Client: The target is a barstar (barnase inhibitor) domain-containing protein from Mycobacterium, possibly just one domain of it, and the binder is a nanobody.

Target sequence: MSYDVMIRRPDTDEVVWEANMTSNLVPMWRRAGADLAEFAGRTTEDVLPNLDAAISAMRAEPDTYRILNPPNGWGDFESCLAFLEAIRDACKTFGGNVVEVCR

Starting nanobody: QVQLAETGGGLVQPGGARTLSCAASESLDSFEFMGWYRQAPGKPRELVAEISIDGRLRYGDSLKGRFTISRDNAANTVNLQMNNLAPEDTALYYCNAKTKELDFFISYWGQGTQVTVSS

Modelled complex:
Amino acid sequence: MSYDVMIRRPDTDEVVWEANMTSNLVPMWRRAGADLAEFAGRTTEDVLPNLDAAISAMRAEPDTYRILNPPNGWGDFESCLAFLEAIRDACKTFGGNVVEVCR
Amino acid sequence: QVQLAETGGGLVQPGGARTLSCAASESLDSFEFMGWYRQAPGKPRELVAEISIDGRLRYGDSLKGRFTISRDNAANTVNLQMNNLAPEDTALYYCNAKTKELDFFISYWGQGTQVTVSS
Repeated sequence: MSYDVMIRRPDTDEVVWEANMTSNLVPMWRRAGADLAEFAGRTTEDVLPNLDAAISAMRAEPDTYRILNPPNGWGDFESCLAFLEAIRDACKTFGGNVVEVCR
Repeated sequence: QVQLAETGGGLVQPGGARTLSCAASESLDSFEFMGWYRQAPGKPRELVAEISIDGRLRYGDSLKGRFTISRDNAANTVNLQMNNLAPEDTALYYCNAKTKELDFFISYWGQGTQVTVSS
């Protein structure tokens, strides 16, 4: 099971950026305040505060999030943080667009 | 900022040939994979050809050896040579580049270049 996060142009279906991550990390990014399922249809600018807050929270208290590492080892704190940072950076790079999420 | 620009599309006669080129805004060595995908109206996007950073090649099943992907490091492009084109090759052709992160890939897409094969 995985999440596809995409950035697309608002007037077309043209995807300019996408990344995929195991859904095993849902509890972790949800706890951090970046529930990616709720980003679907929002603009790149609209989601930035959630991403910034989540990244800051995870960096401030890593052990609070490491307890949510999936027991099967598919995904971990470091991967989740890197994924959120990649999405945040993509939203800045490809501003003026729409976030889509598929699971 | 990663940007991909496709060139080389257009109208071509059946049996003809065409070379597509994808210029990247960053060094090709930044990408674990680069390649070409295509999408005909009403169909899902499908792999045409992919080349890894270490030179491994992968082609879509339906191409029957008619297409060749290559890197041109001097021009910083990834090129698709298409031979013996047929109407079923009509599609919007997209350049794709993938970076490897810890345990996930990021994909960047170009805007596409149209190839139309008609009599």

What is the site like?

Consultant: It combines a strand running from Val16 to Met21 with a helical surface that includes Glu78, Ser79, Ala82, Phe83 and Ala86. Numbering is sequential along each chain, with no antibody scheme. All structures and effects on binding here come from computation, not experiment.

The nanobody mainly uses CDR3. Its Leu102 lies against target Glu78, Asp103 hydrogen-bonds to Ser79, and Phe104 nestles among Met21, Ala82, Phe83 and Ala86. Binder Ile106 and Tyr108 rest on target Trp17, while Ser107 and framework Trp109 form backbone hydrogen bonds with target Glu18 and Val16, respectively. This design is our initial reference, and any variant that outranks the reference replaces it.

Client: Every change I ask about is in the nanobody. What about leucine 102 to methionine with isoleucine 106 to methionine?

Consultant: That variant ranks worse. Both flexible methionines reach further: Met102 adds target Ser79 and Ala82 to Glu78, and Met106 adds Ala19 to Trp17. Binder Phe105 gains a backbone hydrogen bond with target Asn20, but binder Asp103 comes near target Asp76, a like charge. Repulsion may offset the extra contact, though neither change can be singled out.

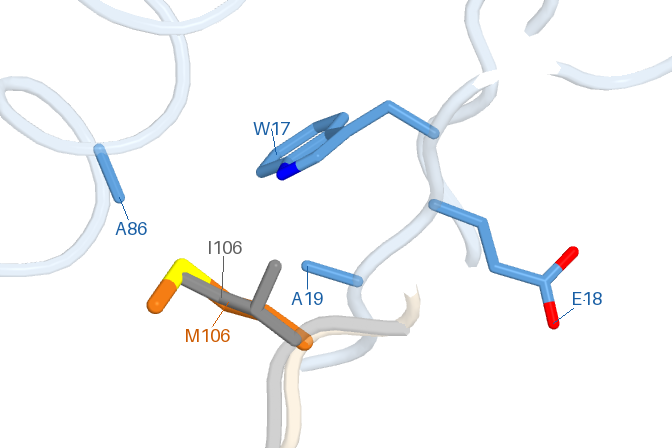
Isoleucine 106 to methionine near target Trp17, Glu18, Ala19 and Ala86, with the old side chain gray, the new one orange and target residues blue. Dashes in these pictures mark polar contacts in a single prediction; only those that persist from model to model count as bonds in the text.

Client: And serine 107 to arginine?

Consultant: It is predicted to be harmful. Arg107 keeps the backbone bond to target Glu18 and adds a salt bridge with it. However, binder Phe104 loses target Ala86, and binder Asp103 approaches target Asp76. Despite new framework contacts, the loop may settle less comfortably overall.

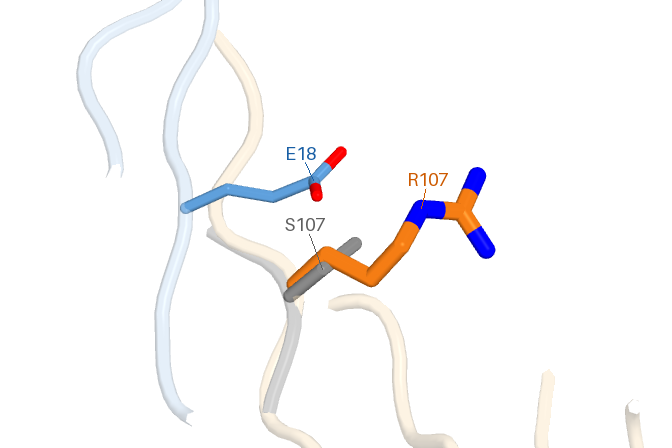
Serine 107 to arginine beside target Glu18.

Client: How does aspartate 103 to glycine fare?

Consultant: The change is predicted to be tolerated, ranking about level, so the reference stays. The hydrogen bond to target Ser79 disappears, and Gly103 only grazes Met21 and Ser79, while binder Leu102 picks up contact with Ser79. That bond therefore seems dispensable.

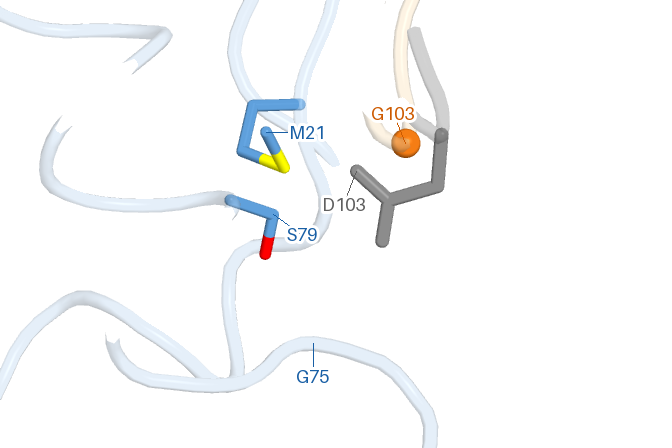
Aspartate 103 to glycine near target Met21, Gly75 and Ser79.

Client: What about leucine 102 to phenylalanine with aspartate 103 to phenylalanine?

Consultant: Together they rank far worse. Phe103 trades the hydrogen bond for contact with target Met21, Trp74, Gly75 and Ser79. Phe102 finds no stable partner, and binder Phe104 slips off target Ala86. Adjacent bulky rings may distort this part of the loop.

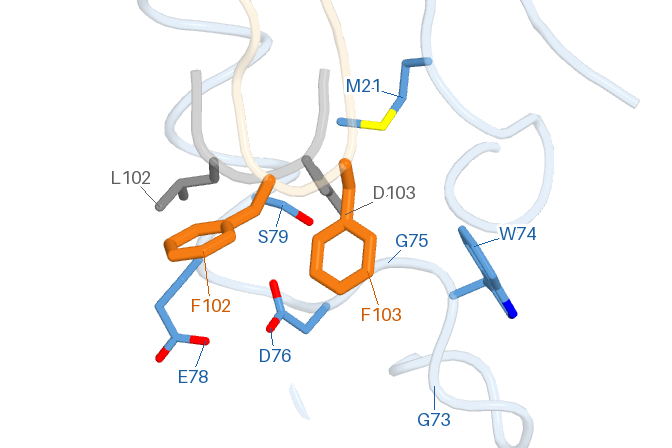
Aspartate 103 and leucine 102, each to phenylalanine, near target Met21, Trp74, Gly75, Glu78 and Ser79.

Client: Isoleucine 106 to leucine with tyrosine 108 to arginine?

Consultant: This pair is predicted to be severely damaging, and the complex no longer has a reliable modelled arrangement. Both original residues cover target Trp17, with Tyr108 also meeting target Phe94. A charge on that hydrophobic patch is a plausible cause, but the altered branching at 106 could contribute.

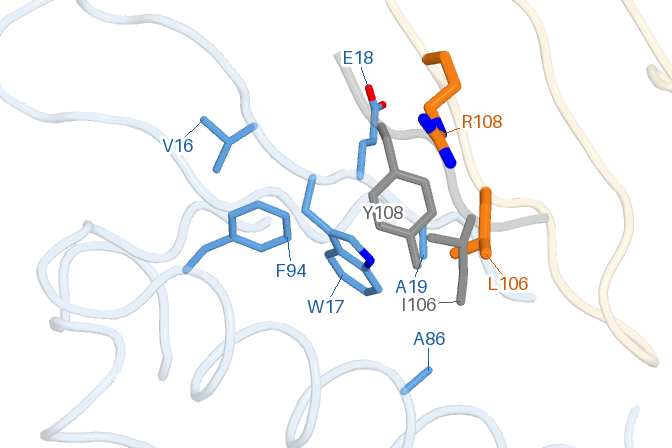
Isoleucine 106 to leucine and tyrosine 108 to arginine around target Trp17, Ala19, Ala86 and Phe94.

Client: What does serine 107 to lysine do?

Consultant: It is predicted to be advantageous, and this variant becomes the reference. Lys107 keeps serine's backbone bond and contact with target Glu18, with no salt bridge, so the contacts don't explain the gain. Positive charge near a glutamate may help, but arginine's result shows that charge alone is insufficient. Lysine's slimmer tip may be easier to accommodate.

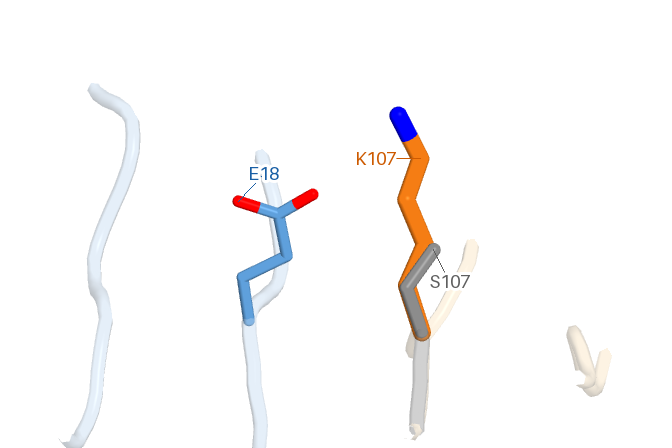
Serine 107 to lysine beside target Glu18.

Client: And leucine 102 to glutamine?

Consultant: Glutamine ranks worse. The side chain leaves target Glu78 and touches Ala82 instead. Leucine may fit better against the nonpolar stem of that glutamate than a polar amide does.

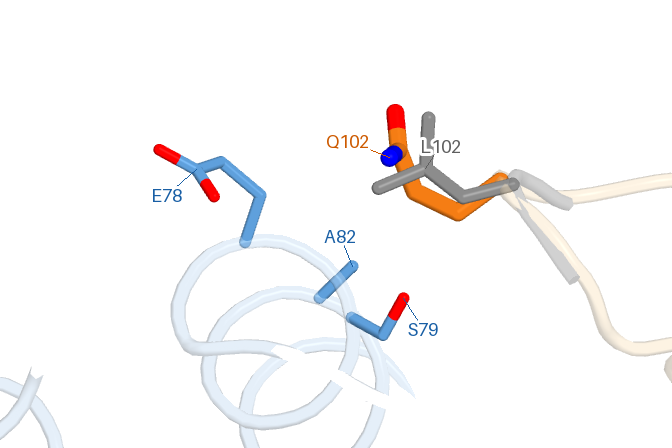
Leucine 102 to glutamine near target Glu78, Ser79 and Ala82.

Client: How about phenylalanine 105 to leucine with tyrosine 108 to leucine?

Consultant: The combination is predicted to be helpful, and both changes enter the reference alongside Lys107. Leu105, like the phenylalanine, only brushes target Glu18, Ala19 and Asn20. Leu108 retains tyrosine's partners, target Trp17 and Phe94, so that patch doesn't require an aromatic ring. A compact hydrophobic side chain may fit more neatly, but the credit belongs to the pair.

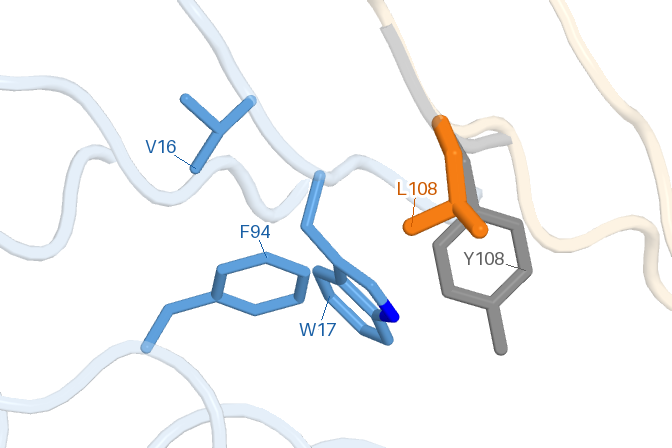
Tyrosine 108 to leucine near target Val16, Trp17 and Phe94.

Client: Aspartate 103 to asparagine with phenylalanine 104 to histidine?

Consultant: The variant ranks far worse, and its placement on the target becomes too uncertain to read contacts from. In the reference, Phe104 occupies a hydrophobic pocket that would probably suit a smaller, more polar histidine poorly. Since position 103 accepts glycine, I suspect the histidine more, though it isn't isolated.

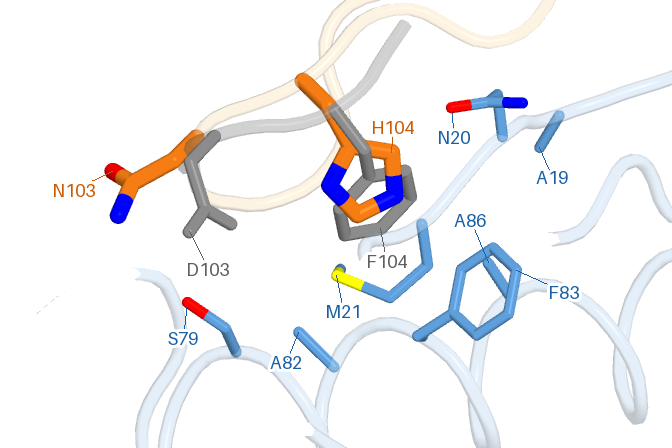
Phenylalanine 104 to histidine and aspartate 103 to asparagine, laid onto the earlier design's pose near target Met21, Ser79, Ala82, Phe83 and Ala86.

Client: What about aspartate 103 to histidine with lysine 107 to serine?

Consultant: A large drop in ranking follows. His103 leans on target Met21, Gly75 and Ser79 without the hydrogen bond, and binder Leu102 loses target Glu78. Ser107 keeps the contacts with target Glu18 but undoes an earlier gain. The ring at 103 may add to the cost by displacing its neighbor.

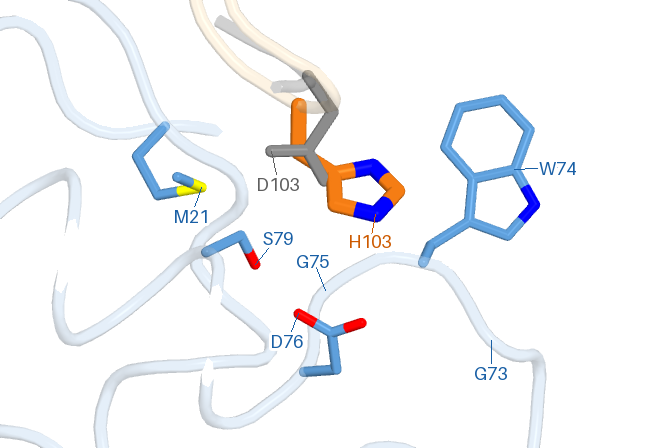
Aspartate 103 to histidine near target Met21, Trp74, Gly75, Asp76 and Ser79.

Client: Isoleucine 53 to arginine?

Consultant: That is predicted to be harmless but no improvement, so the reference keeps isoleucine. Neither side chain at this CDR2 position makes lasting contact with the target.

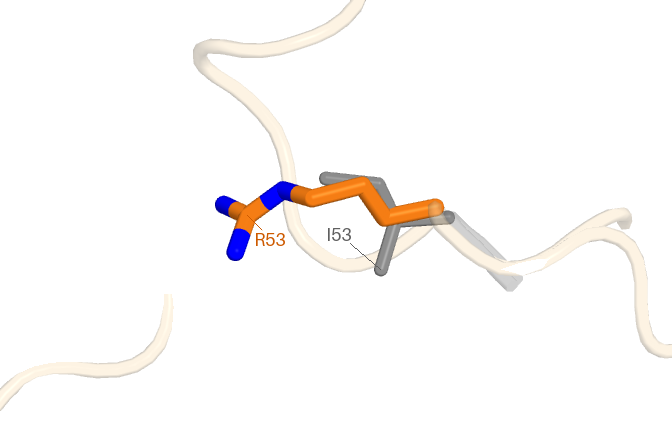
Isoleucine 53 to arginine, with no target residue close enough to draw.

Client: Glutamate 101 to valine?

Consultant: Valine ranks better and joins the reference. Glu101, in CDR3, has no consistent target contact, and Val101 only just reaches target Ala82, which seems too little to explain the gain. Removing a negative charge near an acidic part of the target might help, as might a stiffer loop.

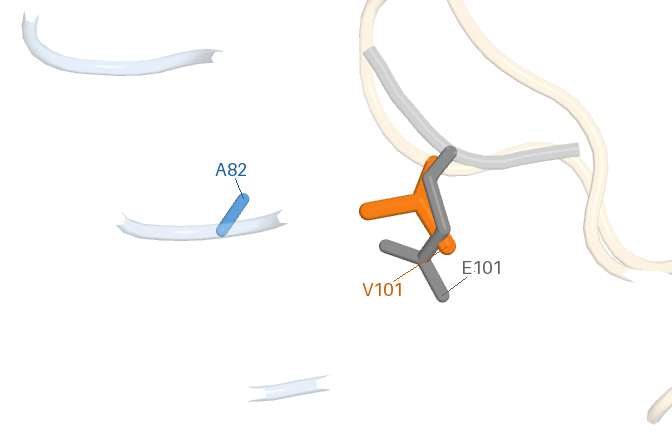
Glutamate 101 to valine near target Ala82.

Client: What happens with arginine 56 to glycine?

Consultant: The ranking hardly moves, and Arg56 stays. This CDR2 position doesn't engage the target before or after, so there is apparently little to lose by removing its side chain.

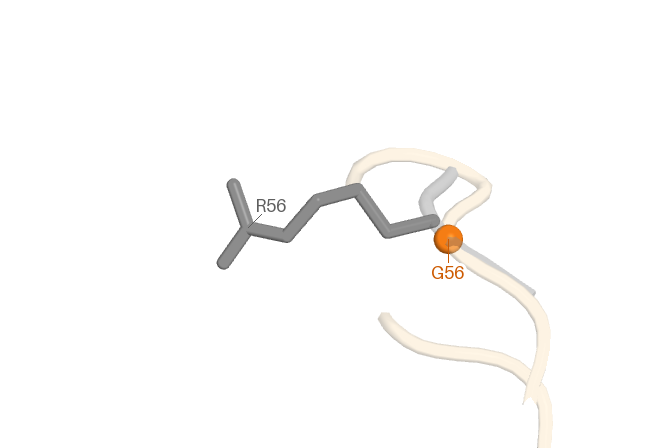
Arginine 56 to glycine, with no target residue within drawing range.

Client: And phenylalanine 33 to tyrosine?

Consultant: It is predicted to be tolerated, without a gain, and isn't carried forward. Neither ring at this CDR1 position holds a contact with the target, and the added hydroxyl finds no partner there.

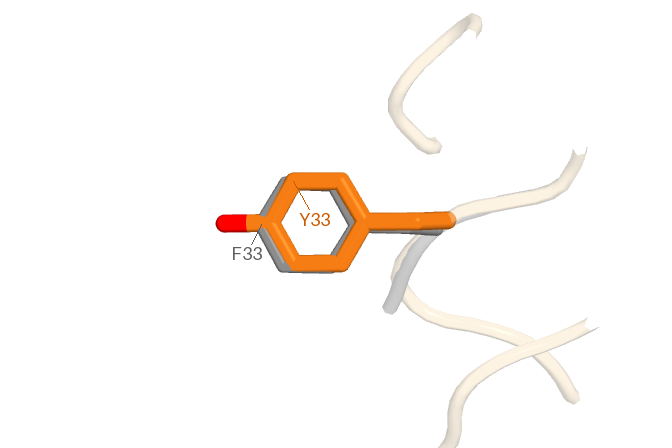
Phenylalanine 33 to tyrosine, with no target residue near enough to show.

Client: Leucine 105 to tyrosine?

Consultant: Tyrosine ranks about the same, so leucine remains. Both merely skim target Glu18, Ala19 and Asn20. Since an aromatic ring comes back at no evident cost, the earlier paired gain may owe more to Leu108.

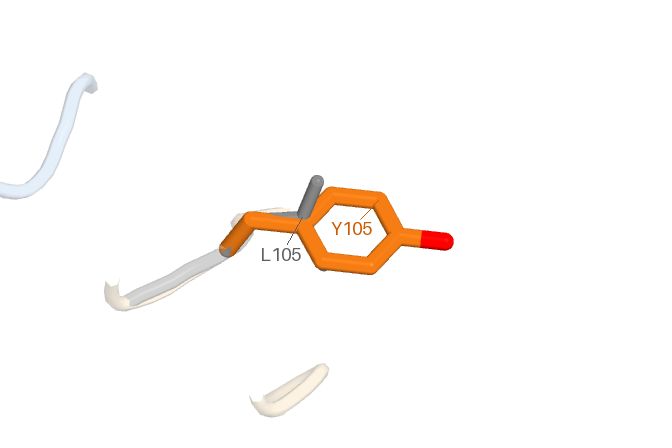
Leucine 105 to tyrosine, with no target residue close enough to draw.

Client: How about leucine 102 to proline with phenylalanine 104 to isoleucine?

Consultant: These are predicted to be very harmful together. Pro102 loses target Glu78. Ile104 still meets target Met21, Ala82 and Phe83 but misses Ala86, and binder Asp103 loses its bond to target Ser79. Proline may bend the loop unfavorably while isoleucine underfills the pocket.

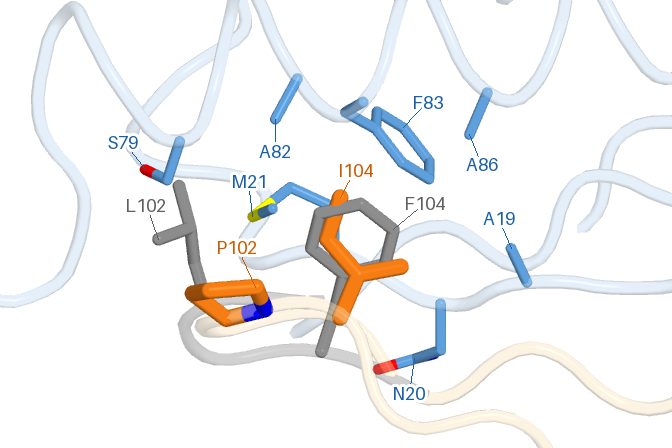
Phenylalanine 104 to isoleucine and leucine 102 to proline near target Met21, Ser79, Ala82, Phe83 and Ala86.

Client: And isoleucine 53 to arginine, now with Val101 in the reference?

Consultant: Again the ranking is essentially unchanged, and Ile53 stays. Both residues still lack a sustained target contact.

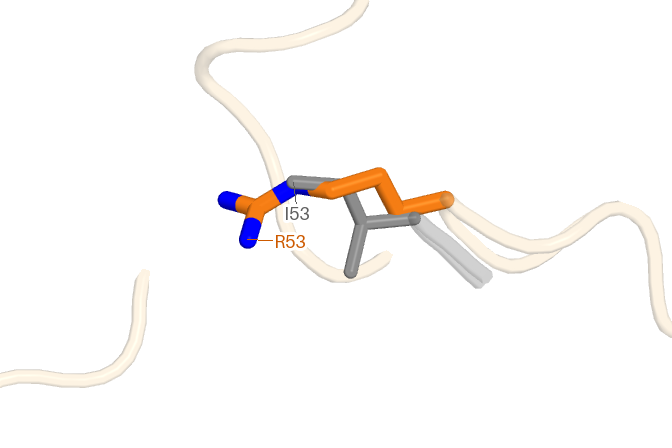
Isoleucine 53 to arginine, with no target residue in drawing range.

Client: Which design is best overall?

Consultant: The one carrying glutamate 101 to valine, phenylalanine 105 to leucine, serine 107 to lysine and tyrosine 108 to leucine. It ranks far better than the start, and its interface is predicted with confidence.

Final sequence: QVQLAETGGGLVQPGGARTLSCAASESLDSFEFMGWYRQAPGKPRELVAEISIDGRLRYGDSLKGRFTISRDNAANTVNLQMNNLAPEDTALYYCNAKTKVLDFLIKLWGQGTQVTVSS

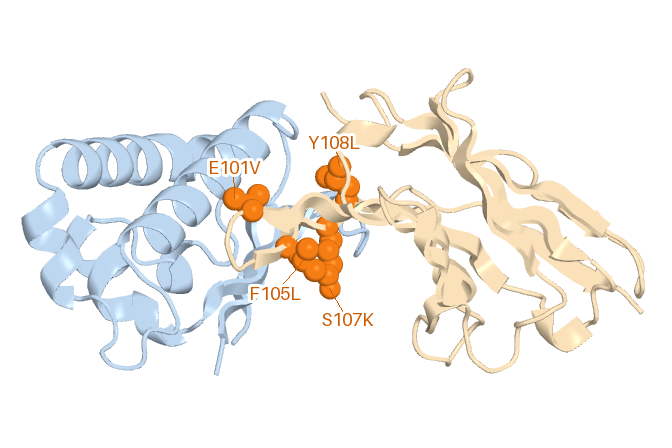
The whole final complex, with the target pale blue, the binder pale orange and side chains that differ from the start as orange spheres.

Client: So what does this target want from a binder?

Consultant: The predictions favor a CDR3 that pairs with the target's strand and covers the neighboring hydrophobic surfaces. Binder 107 and Trp109 supply backbone bonds to target Glu18 and Val16, with lysine preferred at 107. Phe104 fills the pocket of target Met21, Ala82, Phe83 and Ala86. Ile106 and Leu108 cover target Trp17, extending to Ala86 and Phe94 respectively, and Leu102 rests on target Glu78. Framework Gln1 and Gln111 add peripheral contacts with target Thr93 and Arg9.

Valine is favored over glutamate at 101, and 103 accepts aspartate or glycine. Position 105 looks permissive, and the changes at 33, 53 and 56 make little difference.

The predictions argue against arginine at 107 and glutamine at 102. From paired changes, and so less certainly, they also discourage rings at 102 or 103, replacing Phe104, and a charge at 108. Extra contacts, even a salt bridge, don't by themselves improve predicted binding here.